Side-chain swaps in a minibinder against SsrA-binding protein

The target was SsrA-binding protein from unclassified Elusimicrobiota, a partner of the RNA that rescues stalled bacterial ribosomes. Its site combined strands, loops and helices, with hydrophobic side chains lying among basic ones.

Target sequence: MAEDNKRVVVRNRGVFHEYSITEIYNAGIVLKGSEVKSLRQSRASLKDSYCKIEGGEIFIYNLYISPYEQSKAFTPNPKRKRKLLLHKQEINRLIGKTTQRGLALVPVEIYFEKSQYAKVAVGVAKKKKSYDKREAIKLRDIEREIRGVRGV

Starting binder, 70 residues: GMVTLTRERIEYLLERAKKEMTAANAQALLDAPFPDGPDAVELDRDEADFLLNSIFDFMSPEEAAELRAQ

Predicted starting complex, target first:
């Protein structure tokens, strides 16, 4: 059986159509205010999102998290840049791979672990030729592709 | 319900996690609930649990369990 405490809330649909993904790193994410509530309700999108290493740290860009309508506090910019959380050794490995090989970092999915905190599955990716992979990948195909990729 | 978290308590937890966590990760986790403002915030349980478990992910299971019991 799959992990009972893992719930995927956002998928990057087409990422496996566009990219060949050789590794996945599971990163925490720094959220502000009620963003966690919107994310838990799957009110988010990874469309056109990407990850980038800046200053030795990893960030996710273009992650959309919908404003939570019952929040009384500041509502953060829905598409603000967000910091991802990897262990020191994971960041160092990732820097080495992306620097030497020109590989892209693409978010594959966001899931909640043990219903308590979220992780972003970050794929180390090489872009495919677009004429061969024009059809969208179905949700079940995404799960099969992730299961076949060796995580780090 | 609401949970009150102090900056000092979060700083203490981040110090315990620094073996595995970069300084930039620690600062980002501190800045999210305390952006140069108060020395304490009230978060609902869901928000508090998210923050705390994000930090605990950078500790041994034994140390995280010890600190959760506090």

The binder's second helix faced the target's Val30, Glu57, Lys83 and Leu85, while its third ran from the target's Arg40 past Tyr117 to His87. Each mutant was compared with the parent sequence, meaning the best design up to that point. All structures and effects described here came from a computational model and, however plausible, have not been verified by measurement.

1. N25Y, in the second helix, gave a large predicted loss. Asn25 had hydrogen-bonded to the target's Lys83 and the backbone of Leu86 while resting against Leu85. The mutant could not be placed reliably, suggesting that a tyrosine ring was too bulky here.

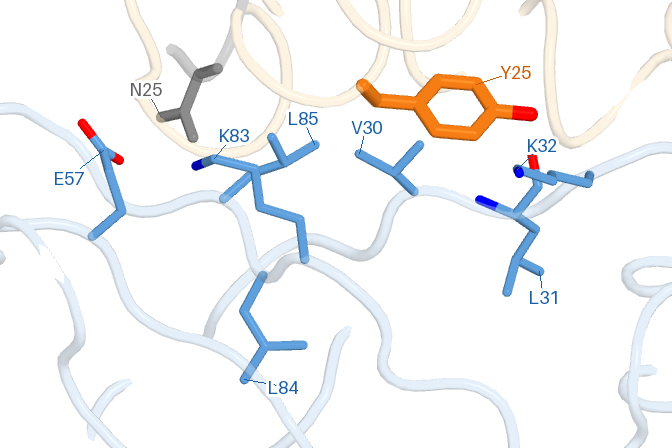
N25Y overlaid on the earlier pose near target Glu57, Lys83 and Leu85, with the old side chain gray, the new one orange and target residues blue. These views use one predicted model apiece and draw its polar contacts as dashes; some don't hold up in repeat predictions, and the text doesn't count them.

2. With F58S, in the third helix, predicted affinity fell sharply. Phe58 had lain against the target's Leu85, Leu86 and His87. The model found no dependable arrangement with serine, which was probably too small and polar to cover this largely hydrophobic patch.

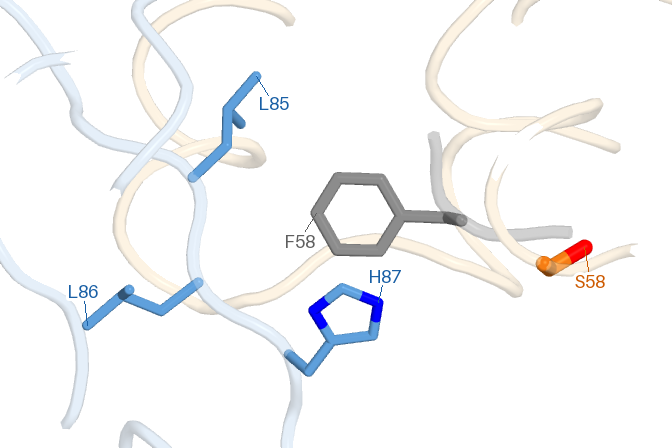
F58S overlaid on the earlier pose, with target Leu85, Leu86 and His87.

3. Predicted affinity was much lower for A28V. Ala28, in the second helix, had sat against the target's Lys83, and the mutant's position on the target was uncertain. Valine branches close to the backbone, so it may have crowded the interface or strained the helix.

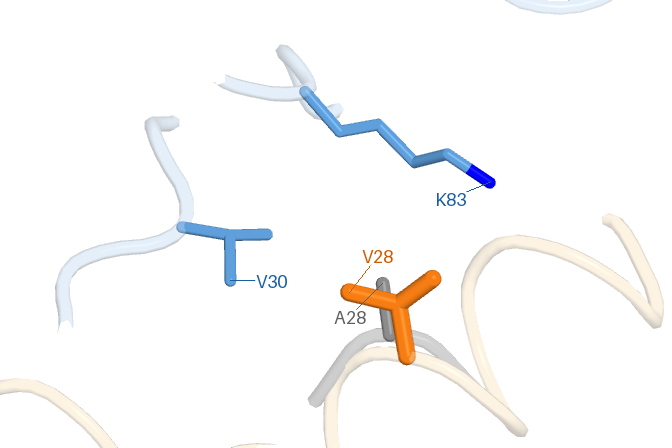
A28V beside target Val30 and Lys83.

4. N25H brought a large predicted loss. Histidine can form hydrogen bonds, yet no reliable complex emerged to replace the one in which Asn25 met the target's Lys83, Leu85 and Leu86. As with tyrosine, the size of the ring was a likely obstacle.

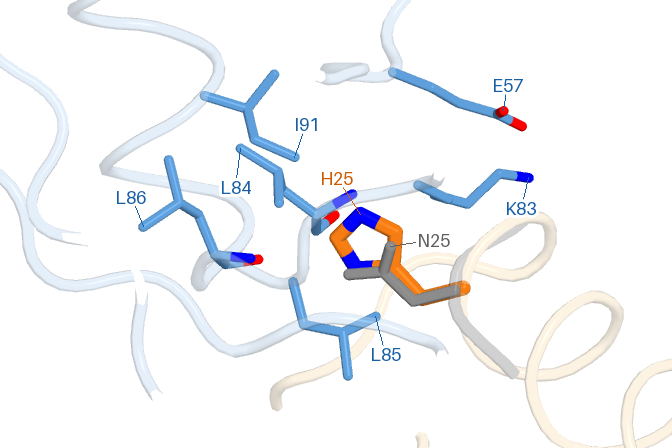
N25H among target Glu57, Lys83, Leu85 and Leu86.

5. E47N left predicted affinity essentially unchanged, and the swap was not kept. Glu47, in the third helix, had only grazed the target's Gly33, Ser34 and Lys37. Asn47 settled against Gly33, and the binder's Asp46 gained packing against the target's Arg40. The charge at position 47 appeared dispensable.

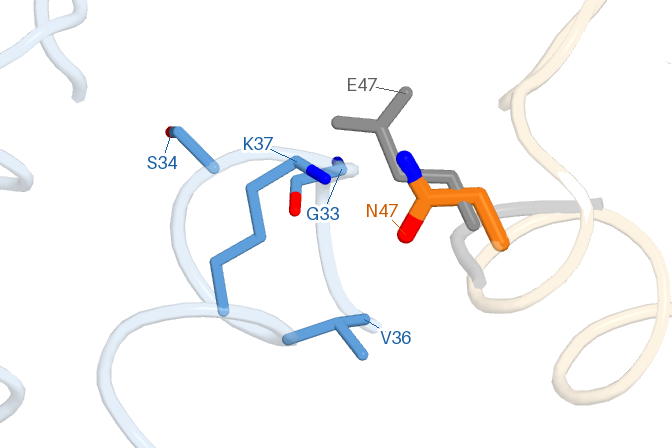
E47N near target Gly33, Ser34 and Lys37.

6. Predicted affinity fell with A24S. Like the alanine, Ser24 in the second helix touched the target's Glu57, and it added a hydrogen bond to Lys83. The contacts did not explain the loss, though serine generally stabilizes a helix less well than alanine.

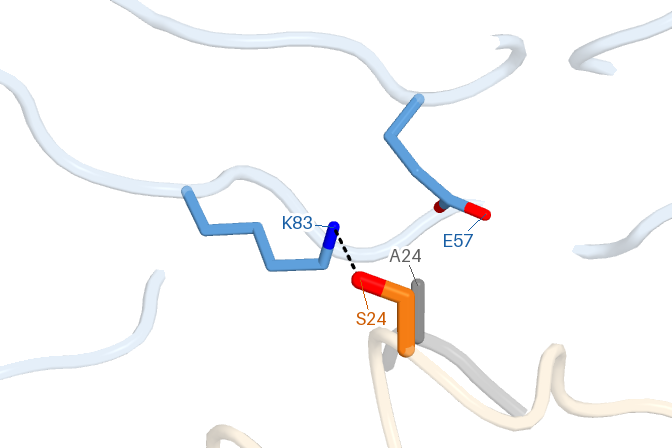
A24S with target Glu57 and Lys83.

7. D57F produced a large predicted loss. The binder's Asp57, in the third helix, had formed a salt bridge with the target's Lys119 and a hydrogen bond with Tyr117. Phe57 gave up both, instead leaning on His87 and Lys119 and bonding to His87 through its backbone. Elsewhere, the binder's Asp46 gained packing on the target's Arg40, while its Phe50 lost touch with the target's Phe112. Nonpolar contact seemed a poor substitute for the charge pair.

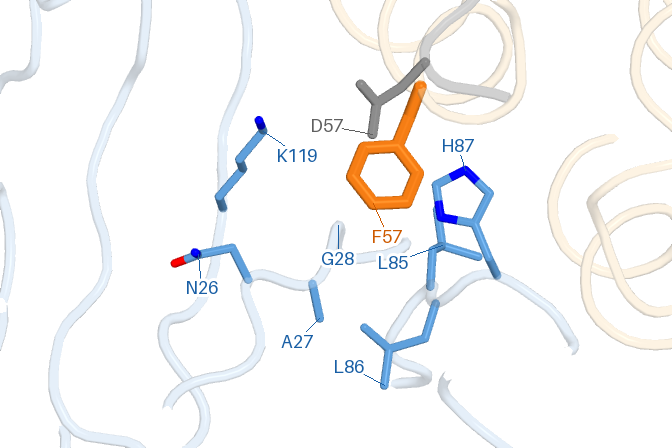
D57F near target Leu85, His87 and Lys119.

8. For A32K, predicted affinity dropped steeply. Ala32, in the second helix, had lain just within reach of the target's Val30, Leu31 and Lys32, and the mutant had no trustworthy placement. A long, positive side chain may have lacked room or been repelled by the target's lysine.

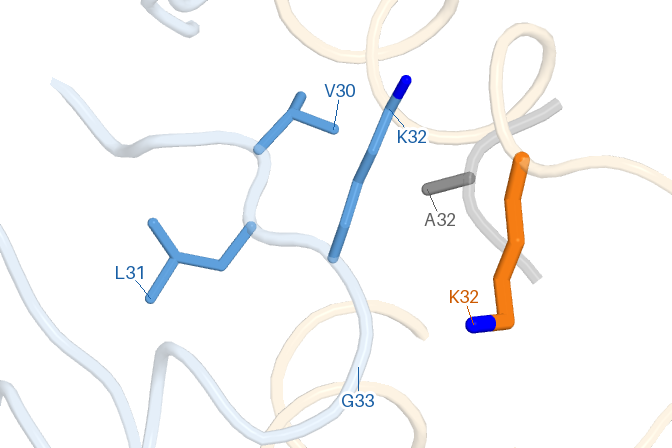
A32K overlaid on the earlier pose, with target Val30, Leu31, Lys32 and Gly33.

9. A28L resulted in a large predicted loss. Alanine's close contact with the target's Lys83 again gave way to an uncertain complex. Leucine suits helices well, so crowding was the simpler explanation for both this mutant and the valine one.

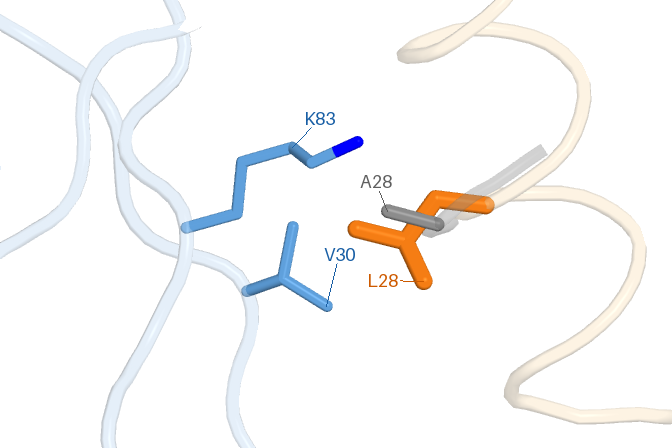
A28L beside target Val30 and Lys83.

10. Predicted affinity was far lower with D57N. Asn57 still lay against the target's Tyr117 and hydrogen-bonded to it, but the salt bridge to Lys119 disappeared. The binder's Thr22 also stopped packing against the target's Glu57. Because asparagine has nearly the shape of aspartate, the result pointed to the missing negative charge.

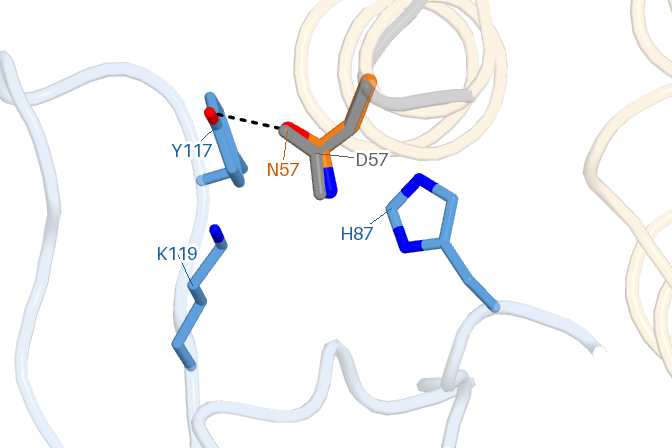
D57N with target His87, Tyr117 and Lys119.

11. F58Q sent predicted affinity sharply down. With Phe58 no longer covering the target's Leu85, Leu86 and His87, the model could not settle on a binding arrangement. Glutamine is longer than serine but also polar, which suggested that the patch needed a hydrophobic partner.

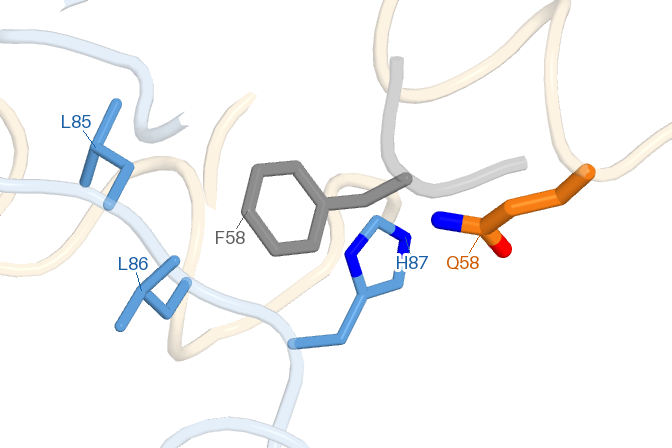
F58Q overlaid on the earlier pose, with target Leu85, Leu86 and His87.

12. With F50N, predicted affinity rose, and this mutant became the parent sequence. Phe50, in the third helix, had touched the target's Leu31, Val36, Phe112, Tyr117 and Ala118. Asn50 kept the packing on Val36 and Tyr117 and hydrogen-bonded to the backbone of Ala118, while the binder's Asn25 gained packing on the target's Lys83. Satisfying a backbone group at close range may have been worth more than the ring's broader contact.

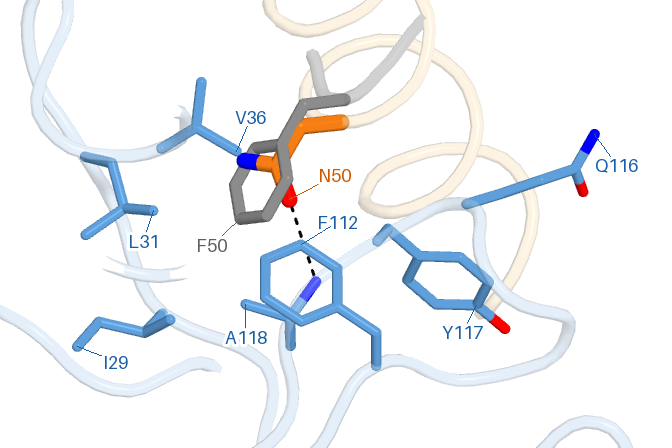
F50N among target Leu31, Val36, Phe112, Tyr117 and Ala118.

13. D57E made no appreciable difference to predicted affinity, so aspartate stayed. The glutamate preserved the salt bridge to the target's Lys119 and the hydrogen bond and packing with Tyr117. It lacked the backbone bond that Asp57 made to His87 in the new parent sequence, while the binder's Asn25 gained a bond to the backbone of the target's Leu84. Charge apparently mattered more than length.

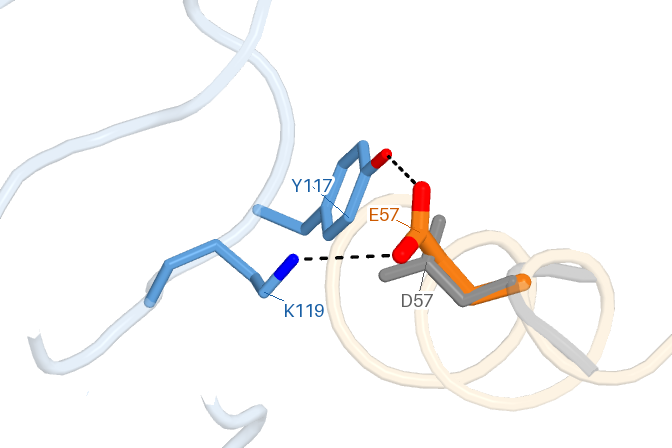
D57E with target Tyr117 and Lys119.

14. E20N, in the first helix, gave a predicted loss. Asn20 retained the backbone-to-backbone hydrogen bond with the target's Lys88 and added contact with His87, but the binder's Asn25 lost its packing on the target's Lys83. These shifts offered no clear explanation, although removing an acid near a lysine may have weakened their attraction.

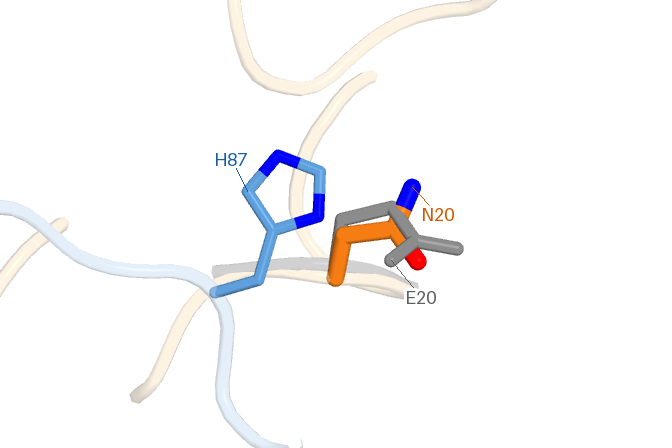
E20N next to target His87.

15. Predicted affinity was lower for F58L. Leu58 reached the same target residues as phenylalanine, namely Leu85, Leu86 and His87, and the binder's Glu20 gained a hydrogen bond to His87. The loss was milder than those seen with serine or glutamine, consistent with a patch that needed hydrophobic cover and preferred a broad ring.

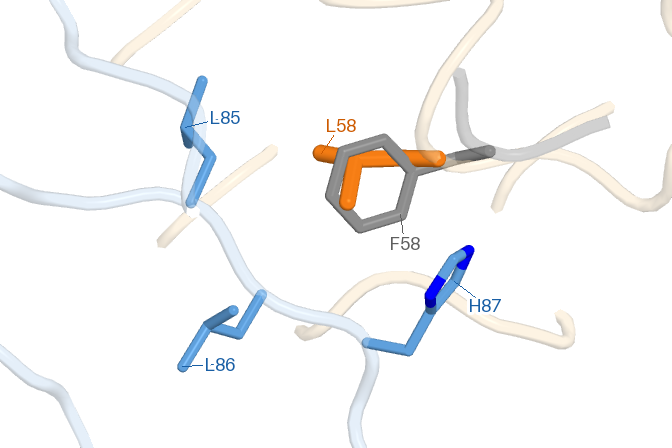
F58L against target Leu85, Leu86 and His87.

16. N25S gave a predicted gain and joined F50N in the parent sequence. After the F50N swap, Asn25 had packed against the target's Lys83 and Leu85 without hydrogen bonding. Ser25 traded that packing for a hydrogen bond to Lys83. Together with the tyrosine and histidine mutants, this suggested a tight space suited to a small polar group.

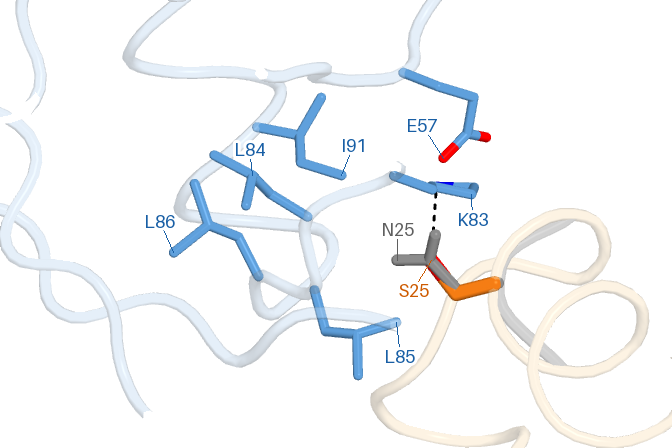
N25S among target Glu57, Lys83, Leu85 and Leu86.

17. Predicted affinity held about level with L29V, and leucine was retained. Leu29, in the second helix, had touched the target's Val30 and Leu85, whereas the shorter valine reached only Leu85. The binder's Ala28 also lost contact with Val30, while Ser25 gained a hydrogen bond to the target's Glu57. These changes may have offset one another.

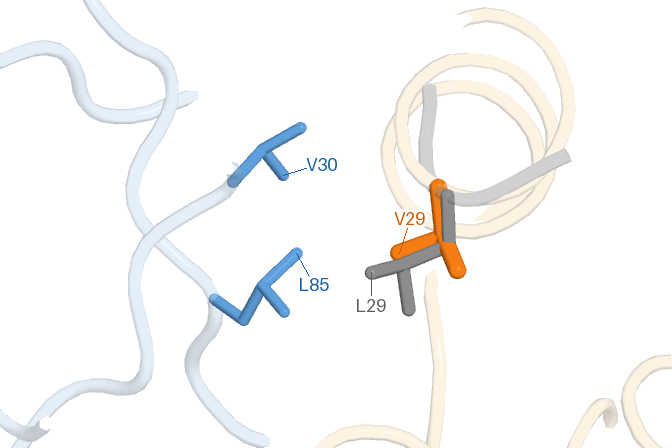
L29V with target Val30 and Leu85.

18. S54A had no clear effect on predicted affinity and was not carried forward. Serine and alanine alike made only glancing contact from the third helix to the target's Leu85 and Tyr117, so the hydroxyl seemed to contribute little.

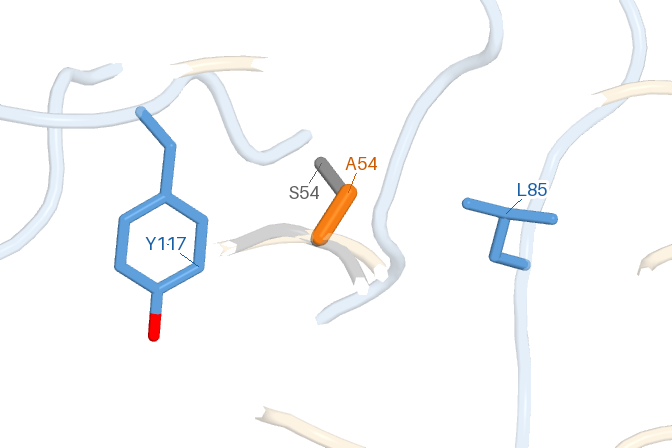
S54A near target Leu85 and Tyr117.

The best design overall carried F50N and N25S. Its interface was modelled with confidence, and its predicted affinity was much higher than that of the starting binder.

Final sequence: GMVTLTRERIEYLLERAKKEMTAASAQALLDAPFPDGPDAVELDRDEADNLLNSIFDFMSPEEAAELRAQ

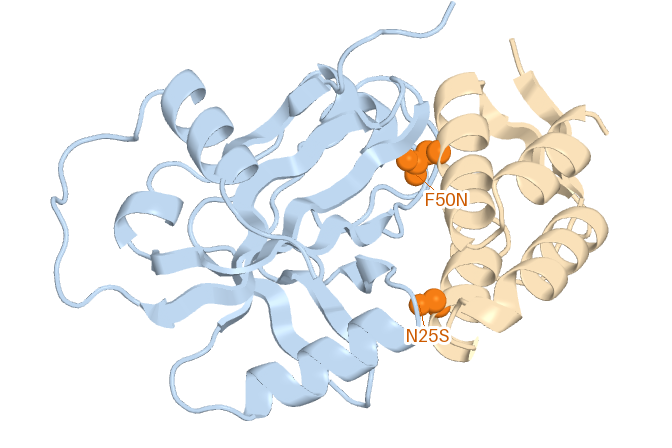
The final complex, with the target pale blue, the binder pale orange and side chains that differ from the start as orange spheres.

Against this target, the predictions favored an aromatic ring at binder position 58, over the target's Leu85, Leu86 and His87, and an acid of either length at 57, paired with the target's Lys119 and Tyr117. They also favored compact hydrogen-bonding side chains: asparagine at 50 for the backbone of the target's Ala118, and serine at 25 for its Lys83. Alanine was preferred at binder positions 24, 28 and 32, and glutamate at 20, whereas 29, 47 and 54 tolerated the conservative swaps tried. The binder's Asp44 and Asp46 formed salt bridges with the target's Lys37 and Arg40, but their importance went untested.

The predictions argued most strongly against rings at binder position 25, added bulk at 28, lysine at 32, an uncharged residue at 57 and a polar one at 58.